# Reading a Nanobody Interface on a Ribbon-Helix-Helix Protein

The target is a ribbon-helix-helix protein of the CopG family, from the TACK group of archaea. Proteins of this family typically bind DNA. The binder is a nanobody, a single antibody domain that meets its target mainly through three loops, CDR1, CDR2 and CDR3. Every structure and every binding outcome described here is computed; none has been measured.

Target sequence: MANGKVKVTLNIDEDVIKKSEKILKEKNIPRSRIVESFLHYVGDPHLYCFSCGEKFYVSKAKVCPKCSFVKCTKCKNCSCKLTEQTSGAVFYMRKVYEDLIGGRVK

Starting binder sequence: QVQLQESGGGLVQPGGSLRLSCAASGSDFRLYIMGWYRQAPGKQRELVAAIAGNGRAFYADSVKGRFTISRDNAKNTVYLQMNSLKPEDTAVYYCTADSMKRLPNYWGQGTQVTVSS

In silico complex, binder last:
């Protein structure tokens, strides 16, 4: 298994499969591709900076000691200078990310 | 590592109030977004409220205007003031500490809140 594909069996709720297969067929995306892509993301998650648009990896970012948000690895901006509305948007986007990679989406 | 301990849960009549507290151990409390989640029987955990290190708060729509989250960075403590409680607020309430850098949140053991007449 050093450098090839492996077959895995997944035990998934039938309603989840039914709903997702409908969407995947409409978009012409194989199920195995979407699963592999998500597992790849889980292995090294990234975010996009609201200020400068930089794609940055969470593993390489530092947390702001004032506002508790991650700082962009390029421009170093966090949420301190954001409006309350924009800061809320960043917070809820992160909640979606956390629920996805923590397996809490149902 | 962060350890979290909740207190203040209990039984209360509809319309009543409770104040939950959560003491955090460990360093760098201000680096964490502190929060409260709840889980009613047979339901998924849901976010109730969260508060960033600078005091900026975020609330679920179902609790806006009734619940207030606050934090005391000097005491490493987060609070949830729950007013105008309803039976649908009955749940186990969990304190969380979330560093945006790490994927899993740190979670307390939970405290039961029961709202019934």
């Amino acid at each position: 298994m050093a450098n090839g594909k492996v077959k895995v069996t997944l035990n998934i709720d039938e309603d989840v499969i039914k709903k997702s297969e409908k969407i995947l067929k409409e978009k012409n995306i194989p199920r195995s591709r979407i699963v592999e892509s998500f597992l790849h993301y889980v292995g090294d998650p990234h975010l996009y900076c609201f200020s400068c648009g930089e794609k940055f990896y969470v593993s390489k970012a530092k947390v702001c000691p004032k506002c508790s948000f991650v700082k962009c690895t390029k421009c170093k901006n966090c949420s301190c200078k954001l409006t309350e509305q924009t800061s809320g948007a960043v917070f809820y986007m992160r909640k979606v990310y956390e629920d996805l990679i923590g397996g809490r989406v149902k | 590592q962060v350890q979290l301990q909740e207190s203040g849960g209990g039984l209360v009549q509809p319309g009543g109030s409770l104040r939950l507290s959560c003491a955090a151990s460990g360093s760098d409390f201000r680096l964490y977004i502190m929060g409260w989640y709840r889980q009613a029987p047979g339901k998924q955990r849901e976010l109730v409220a969260a508060i960033a290190g600078n005091g900026r708060a975020f609330y679920a729509d179902s609790v806006k205007g009734r619940f207030t989250i606050s934090r005391d960075n000097a005491k490493n403590t987060v609070y949830l003031q729950m007013n105008s409680l309803k039976p649908e607020d009955t749940a186990v309430y969990y304190c969380t500490a979330d560093s945006m850098k790490r994927l899993p949140n740190y979670w307390g053991q939970g405290t039961q809140v029961t709202v019934s007449s």

Residues are numbered sequentially along each chain, not by an antibody scheme.

## The site

In the starting model, the binder covers a target loop running from Val63 to Val70 and the helices beside it. Target Phe91 is a shared nonpolar contact, met by binder Ile33, Leu47, Ala50 and Phe58. Around it lie charged target residues, among them Lys66, Glu84, Arg94 and Glu98. Each design below changes two binder residues of the current baseline, which is the starting binder at first.

## CDR1 and the tip of CDR2

The first design combines Leu31 to Asp in CDR1 with Gly53 to Lys in CDR2. Leu31 packs against target Val63 and Pro65, while the backbone of Gly53 hydrogen-bonds to target Ser68. Should this pair be adopted, the target is predicted to be held much more weakly, so the baseline stays. The model finds no arrangement it can trust, and so shows no new contacts. Charged Asp is probably a poor partner for nonpolar Val63 and Pro65, though Lys53 may share the blame.

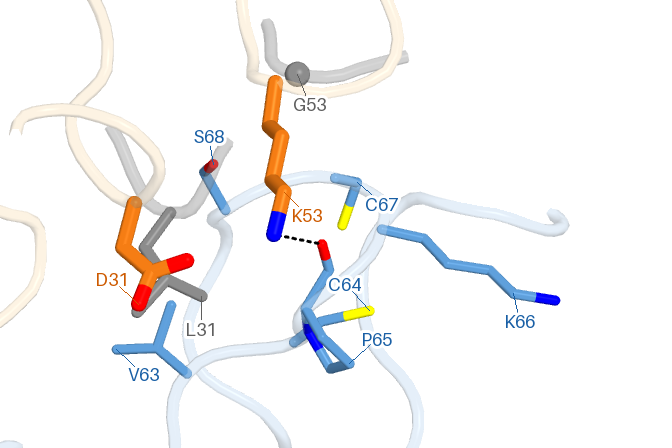
Leu31 to Asp and Gly53 to Lys beside target residues Val63 to Ser68, with old side chains in gray, new ones in orange and the target's residues in blue. These views use one predicted model apiece and draw its polar contacts as dashes; the discussion ignores those that don't recur across predictions.

The next design pairs Ile33 to Met with Gly53 to Pro. Ile33 packs on target Ser68, Phe69 and Phe91; Gly53 makes its backbone bond to Ser68. For this variant, predicted affinity relative to the baseline stays about level, and the substitutions are not carried forward. Met33 keeps all of Ile33's packing, and Pro53 now packs on target residues Pro65 to Ser68. One nonpolar side chain replacing another at position 33 probably explains part of the tolerance.

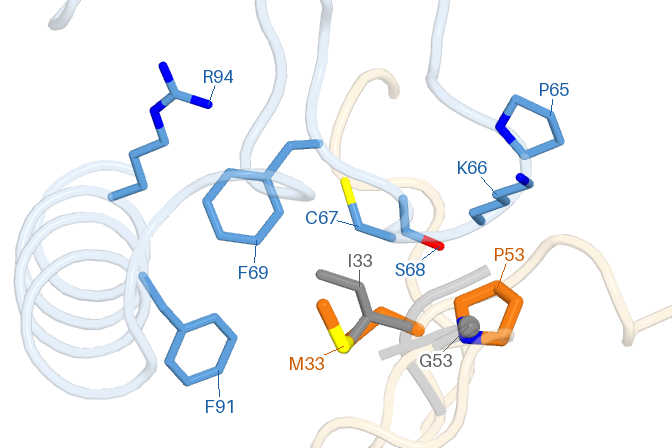
Ile33 to Met and Gly53 to Pro, near target Pro65 to Phe69 and Phe91.

Arg30 to Asn and Tyr32 to Pro come next, both in CDR1. In the baseline each uses its backbone to hydrogen-bond with target Ser68. Introduced into the binder, the pair gives a predicted affinity that is compromised, and the baseline is kept. Asn30 has no lasting contact and Pro32 only grazes Ser68. Leu31 picks up a backbone bond to Ser68 but gives up its packing on Val63, a trade that may not cover the loss.

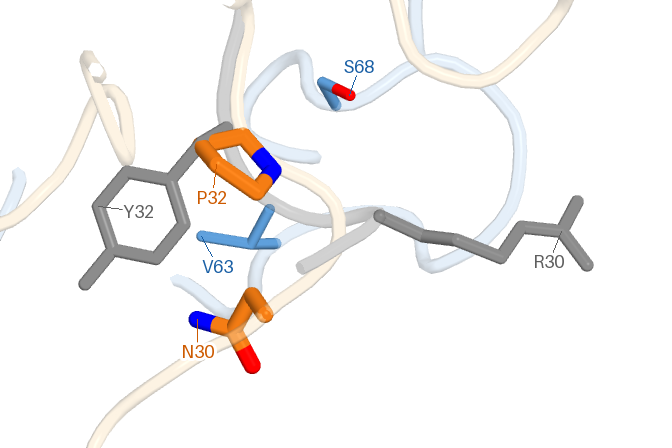
Arg30 to Asn and Tyr32 to Pro near target Val63 and Ser68, with the old binder laid onto the new pose.

Asn54 to Val in CDR2 is then joined with Ser99 to Gly in CDR3. Asn54 shares a backbone-to-backbone hydrogen bond with target Lys66 and packs on Cys67, whereas Ser99 makes only slight contact with Val63. With these two substitutions on board, the binder is predicted to bind the target far more loosely; the baseline stands. No reliable pose emerges, so the contacts cannot say why. Val does lack the polar side chain of Asn, which may matter here.

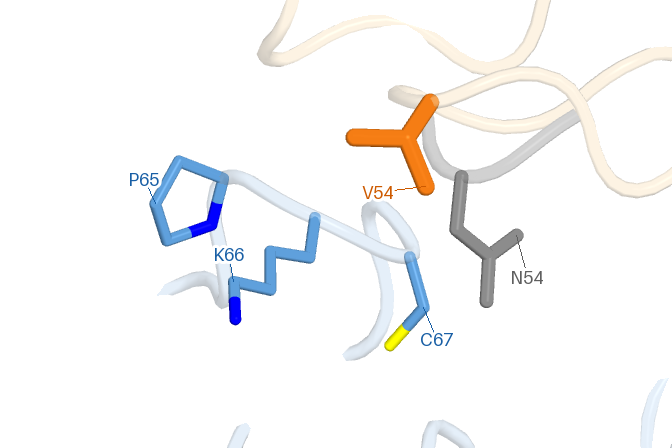
Asn54 to Val beside target Pro65, Lys66 and Cys67.

## The outer edge of CDR2

Arg30 to Asp now accompanies Arg56 to Tyr. Arg30 offers its backbone to target Ser68. The side chain of Arg56 hydrogen-bonds to the backbone of target Leu82 and Thr83 and packs on Glu84 and Ser87. Together the substitutions render the binder much less potent, by prediction, at binding the target, and neither is kept. The model commits to no pose. Losing Arg56's positive charge beside acidic Glu84 is a plausible cost, but the two changes cannot be separated.

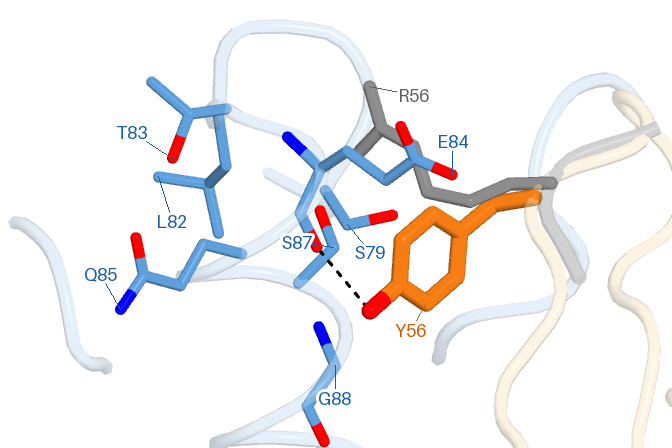
Arg56 to Tyr among target Leu82, Thr83, Glu84 and Ser87.

Gly53 to Pro returns, this time with Tyr59 to Ser. Gly53 and Tyr59 both make backbone hydrogen bonds, to target Ser68 and Tyr92 respectively. Should the pair be adopted, the model expects the target to be held much more weakly, so the baseline is unchanged. Again there is no dependable pose to read. Since Pro53 held level beside Met33, suspicion falls on Ser59 or on the combination; the contacts do not settle it.

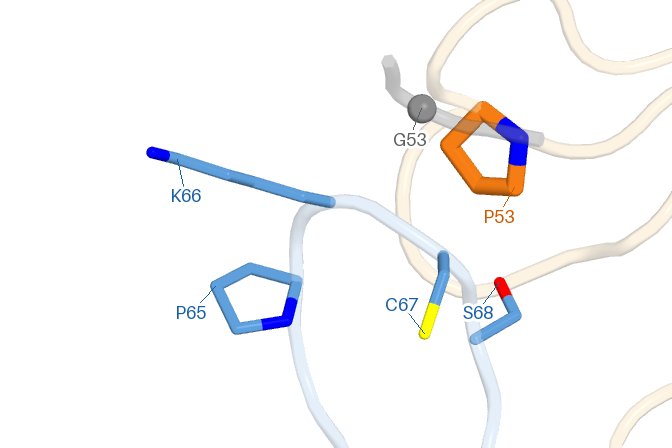
Gly53 to Pro beside target Pro65 to Ser68.

The following design makes Arg56 to His and Tyr59 to Arg. Arg56 holds the backbone of target Leu82 and Thr83 and packs on Glu84 and Ser87, and Tyr59 makes its backbone bond to Tyr92. For this variant, predicted affinity relative to the baseline rises, and it becomes the new baseline. His56 packs on Thr83 and Glu84 and hydrogen-bonds to Ser87, and neighboring Ala57 gains a backbone bond to Glu84. Arg59 scarcely meets Tyr92. The polar fit of His56 may help, but the share of each substitution is unknown.

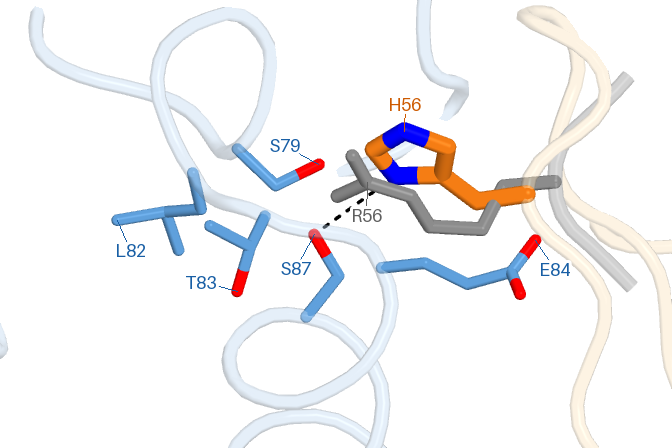
Arg56 to His beside target Leu82, Thr83, Glu84 and Ser87.

## From the CDR2 tip to Phe58

Gly53 to Lys is tried again, now with Asp98 to Asn in CDR3. Gly53 still bonds to target Ser68 through its backbone, and binder Asp98 sits near target Glu98, a like charge. Introduced into the binder, these changes give a predicted affinity that is compromised, and the baseline remains. Lys53 turns to target Lys66, with a backbone-to-backbone bond and some packing, while Asn98 barely reaches Lys95. Two lysines side by side probably repel, which may outweigh relief of the acidic pair.

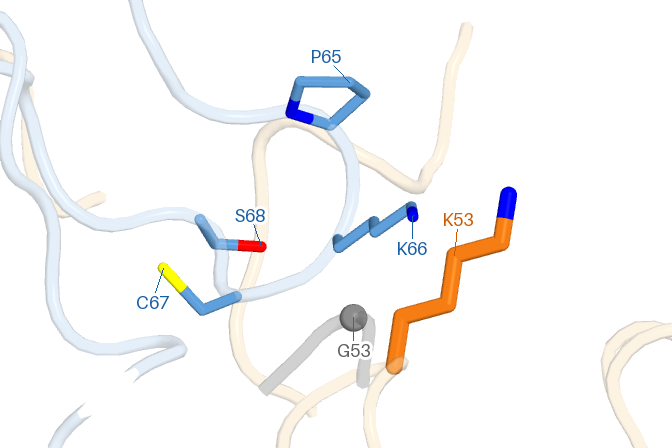
Gly53 to Lys beside target Pro65, Lys66, Cys67 and Ser68.

Ala57 to Gly and Phe58 to Tyr follow. Ala57 contributes a backbone hydrogen bond to target Glu84; Phe58 packs broadly on Phe69, Ser87, Gly88, Phe91 and Tyr92. With this pair, the binder is predicted to bind the target about as well as the baseline does, and the baseline is retained. Gly57 keeps the backbone bond. Tyr58 loses Phe69 but adds a hydrogen bond to Ser87, so an aromatic ring with a polar group seems an acceptable exchange.

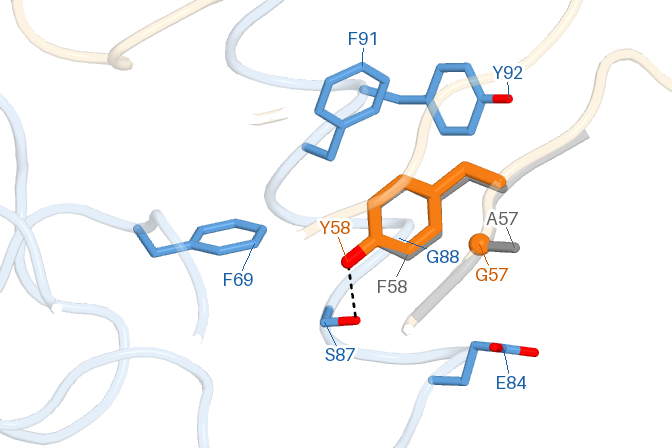
Phe58 to Tyr and Ala57 to Gly near target Phe69, Glu84, Ser87, Phe91 and Tyr92.

Position 58 changes again, Phe58 to Leu, alongside Ala52 to Ile. Phe58 has the broad packing just described, and Ala52 lightly touches target Cys67, Ser68 and Phe69. The two substitutions render the binder less potent, in the model's estimate, at binding the target; they are dropped. Ile52 packs on Cys67 and Phe69, but Leu58 reaches only Gly88, Phe91 and Tyr92. The smaller, nonaromatic Leu probably fills this surface less well.

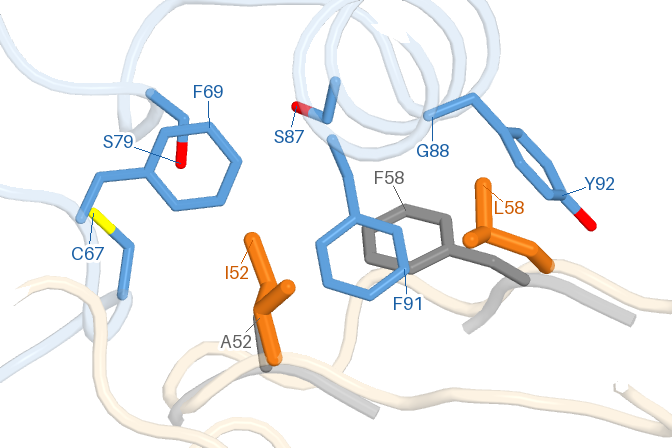
Phe58 to Leu and Ala52 to Ile among target Cys67, Phe69, Ser87, Phe91 and Tyr92.

## The Ser68 loop and CDR1 again

Gly53 to Ser is introduced with Arg102 to Glu in CDR3. Gly53 has only its backbone bond to target Ser68, and Arg102 has no steady target contact. Should this pair be adopted, the target is predicted to be held more tightly, and the design becomes the baseline. Ser53 keeps the backbone bond and adds side-chain hydrogen bonds to Ser68 and to the backbone of Pro65 through Ser68. A small polar side chain appears to suit this loop. Glu102 still touches nothing, so any contribution from it goes unexplained.

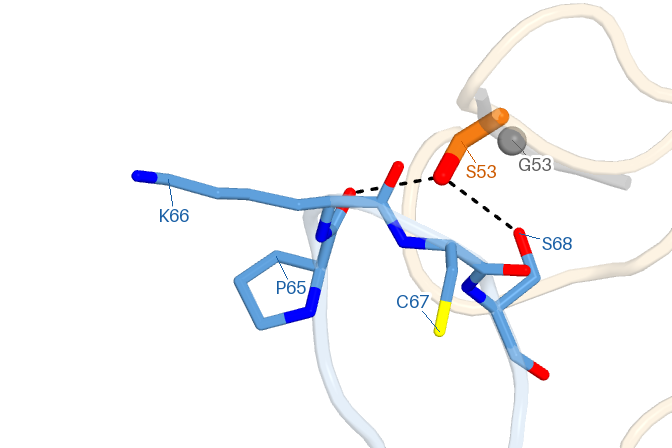
Gly53 to Ser beside target Pro65, Lys66, Cys67 and Ser68.

Tyr32 to Glu and Phe58 to Gly are paired next. Tyr32 gives target Ser68 a backbone bond, and Phe58 packs from Phe69 across to Tyr92. For this variant, predicted affinity relative to the baseline falls sharply, and the baseline is kept. No credible pose results. Gly58 has no side chain with which to replace the aromatic packing, a likely cost, though Glu32 could also contribute.

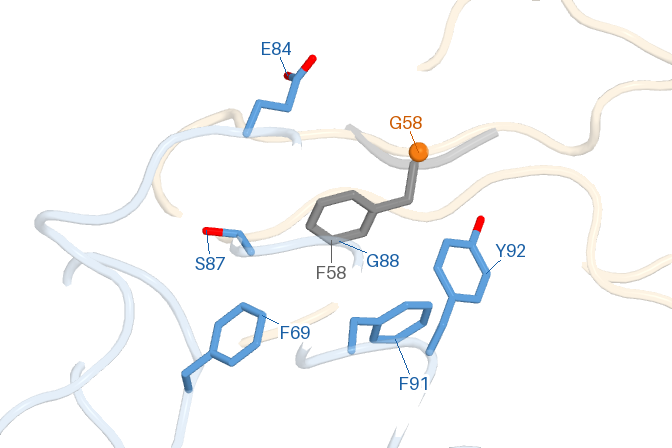
Phe58 to Gly, laid onto the earlier design's pose, near target Phe69, Ser87, Gly88, Phe91 and Tyr92.

Arg30 to Pro is combined with Asp98 to Leu. Arg30 packs on target Pro65 and bonds to Ser68 through its backbone; binder Asp98 lies near the like-charged target Glu98. Introduced into the binder, the pair gives a predicted affinity that is essentially conserved, and the baseline does not change. Pro30 retains both contacts, which may be why it is tolerated. Leu98 packs on Phe91 and Arg94, yet no overall gain follows.

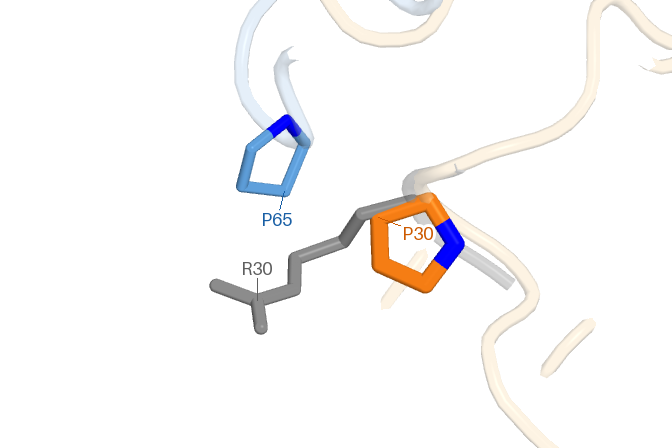
Arg30 to Pro beside target Pro65.

## Phe58, Arg30 and the CDR3 contacts

Phe58 to Pro now joins Asp98 to Glu. Phe58 is the broad aromatic contact, and binder Asp98 the acid near target Glu98. With both in place, the binder is predicted to bind the target more loosely, so the baseline stays. Pro58 keeps Gly88, Phe91 and Tyr92 but loses Phe69 and Ser87. Binder Glu98 forms a salt bridge with target Lys95 while remaining close to target Glu98. The lost aromatic packing may outweigh that salt bridge.

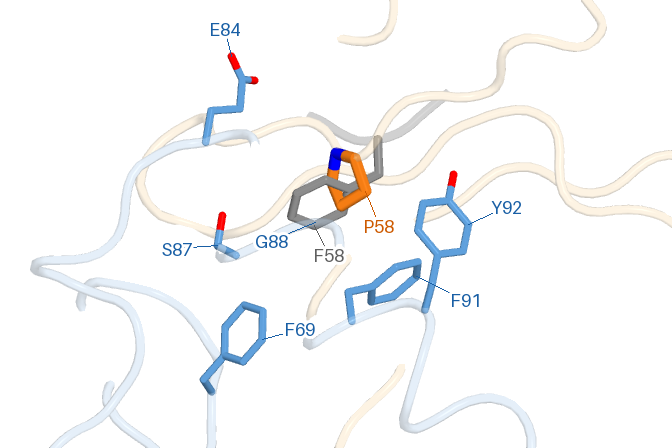
Phe58 to Pro near target Phe69, Ser87, Gly88, Phe91 and Tyr92.

Arg30 to Leu is made together with Ala57 to Gly. Arg30 packs on target Pro65 and makes its backbone bond to Ser68; Ala57 has its backbone bond to Glu84. The pair renders the binder less potent, by prediction, at binding the target, and is set aside. Yet Leu30 and Gly57 preserve all of these contacts, so the contacts do not explain the drop.

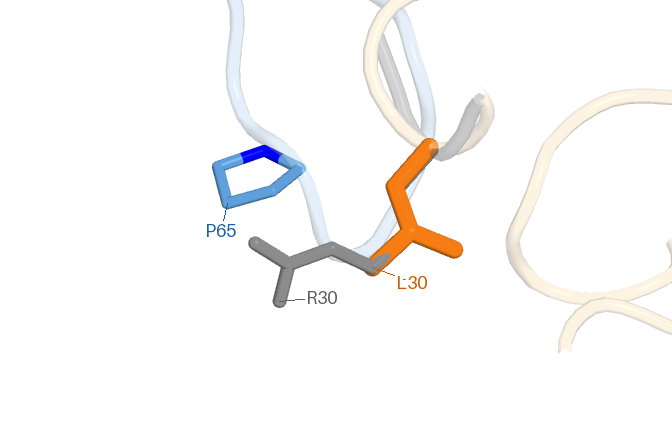
Arg30 to Leu beside target Pro65.

Asp98 to Lys and Leu103 to Lys put two positive charges into CDR3. Binder Asp98 neighbors target Glu98, and Leu103 packs on Tyr97 and Glu98. Should they be adopted, the model expects the target to be held much more weakly; the baseline holds. The pose shifts, Lys98 only brushes Phe91, and Lys103 finds no steady partner. Replacing nonpolar Leu103 with a charged residue is a likely part of the loss.

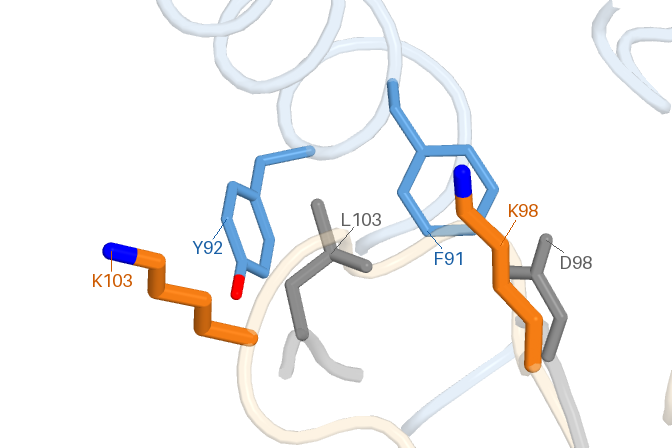
Asp98 to Lys and Leu103 to Lys near target Phe91 and Tyr92, with the old binder laid onto the new pose.

Asp98 to Leu reappears, now with Pro104 to His. Binder Asp98 is still beside the like-charged target Glu98, and Pro104 packs on Ile101. For this variant, predicted affinity relative to the baseline rises, and the design is carried forward. Leu98 packs on Phe91 and Glu98, His104 only skims Glu98, and Leu103 moves its packing to Pro45. Trading an acid near an acid for a nonpolar contact probably helps, but Leu98 beside Pro30 brought no gain, so the credit stays shared.

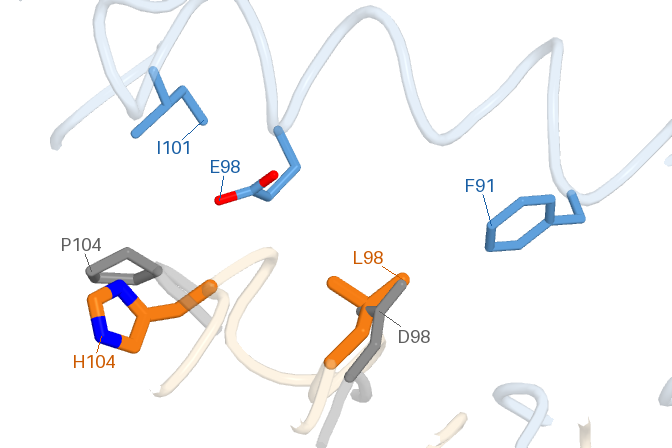
Asp98 to Leu and Pro104 to His near target Phe91, Glu98 and Ile101.

## The final interface

The last design carried forward is the best overall, with a large predicted gain over the starting binder. It combines Ser53, His56, Arg59, Leu98, Glu102 and His104.

Final binder sequence: QVQLQESGGGLVQPGGSLRLSCAASGSDFRLYIMGWYRQAPGKQRELVAAIASNGHAFRADSVKGRFTISRDNAKNTVYLQMNSLKPEDTAVYYCTALSMKELHNYWGQGTQVTVSS

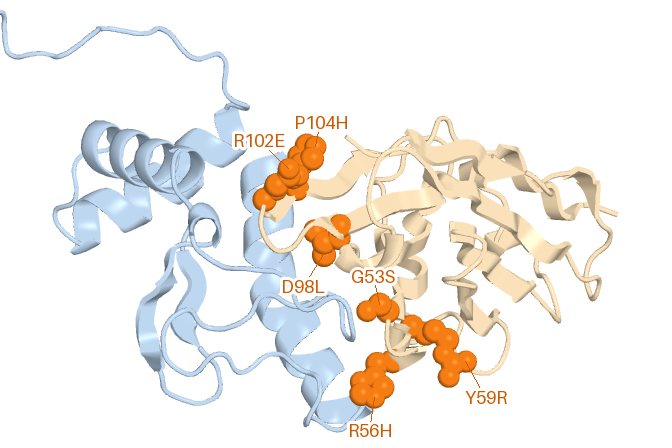
The whole final complex, with the target in pale blue, the binder in pale orange and the side chains that differ from the start as orange spheres.

## What this target wants from a binder

The predictions favor a broad nonpolar contact with target Phe91, supported by hydrogen bonds to the Ser68 loop. Position 58 does best with an aromatic residue: Phe is kept and Tyr is tolerated, whereas Leu, Pro and Gly all appear in weaker pairs. Position 53 favors small, polar Ser. Lys there belongs to a weaker pair both times, and Pro gives mixed results.

At position 56, His accompanies a gain and Tyr a severe loss. Position 98 seems to favor nonpolar Leu, level in one pair and better in another; Asn, Glu and Lys all come with losses. Leu31, Asn54 and Leu103 look worth keeping, though each has been tested only once and never alone. In CDR1, positions 30 and 32 work largely through their backbones, and most changes there accompany losses, Pro30 being the exception.

What to avoid, on these predictions, is charge set against the nonpolar patches, a lysine facing target Lys66, and the loss of the aromatic ring at position 58. Because every design changes two residues, these remain leanings to test one substitution at a time.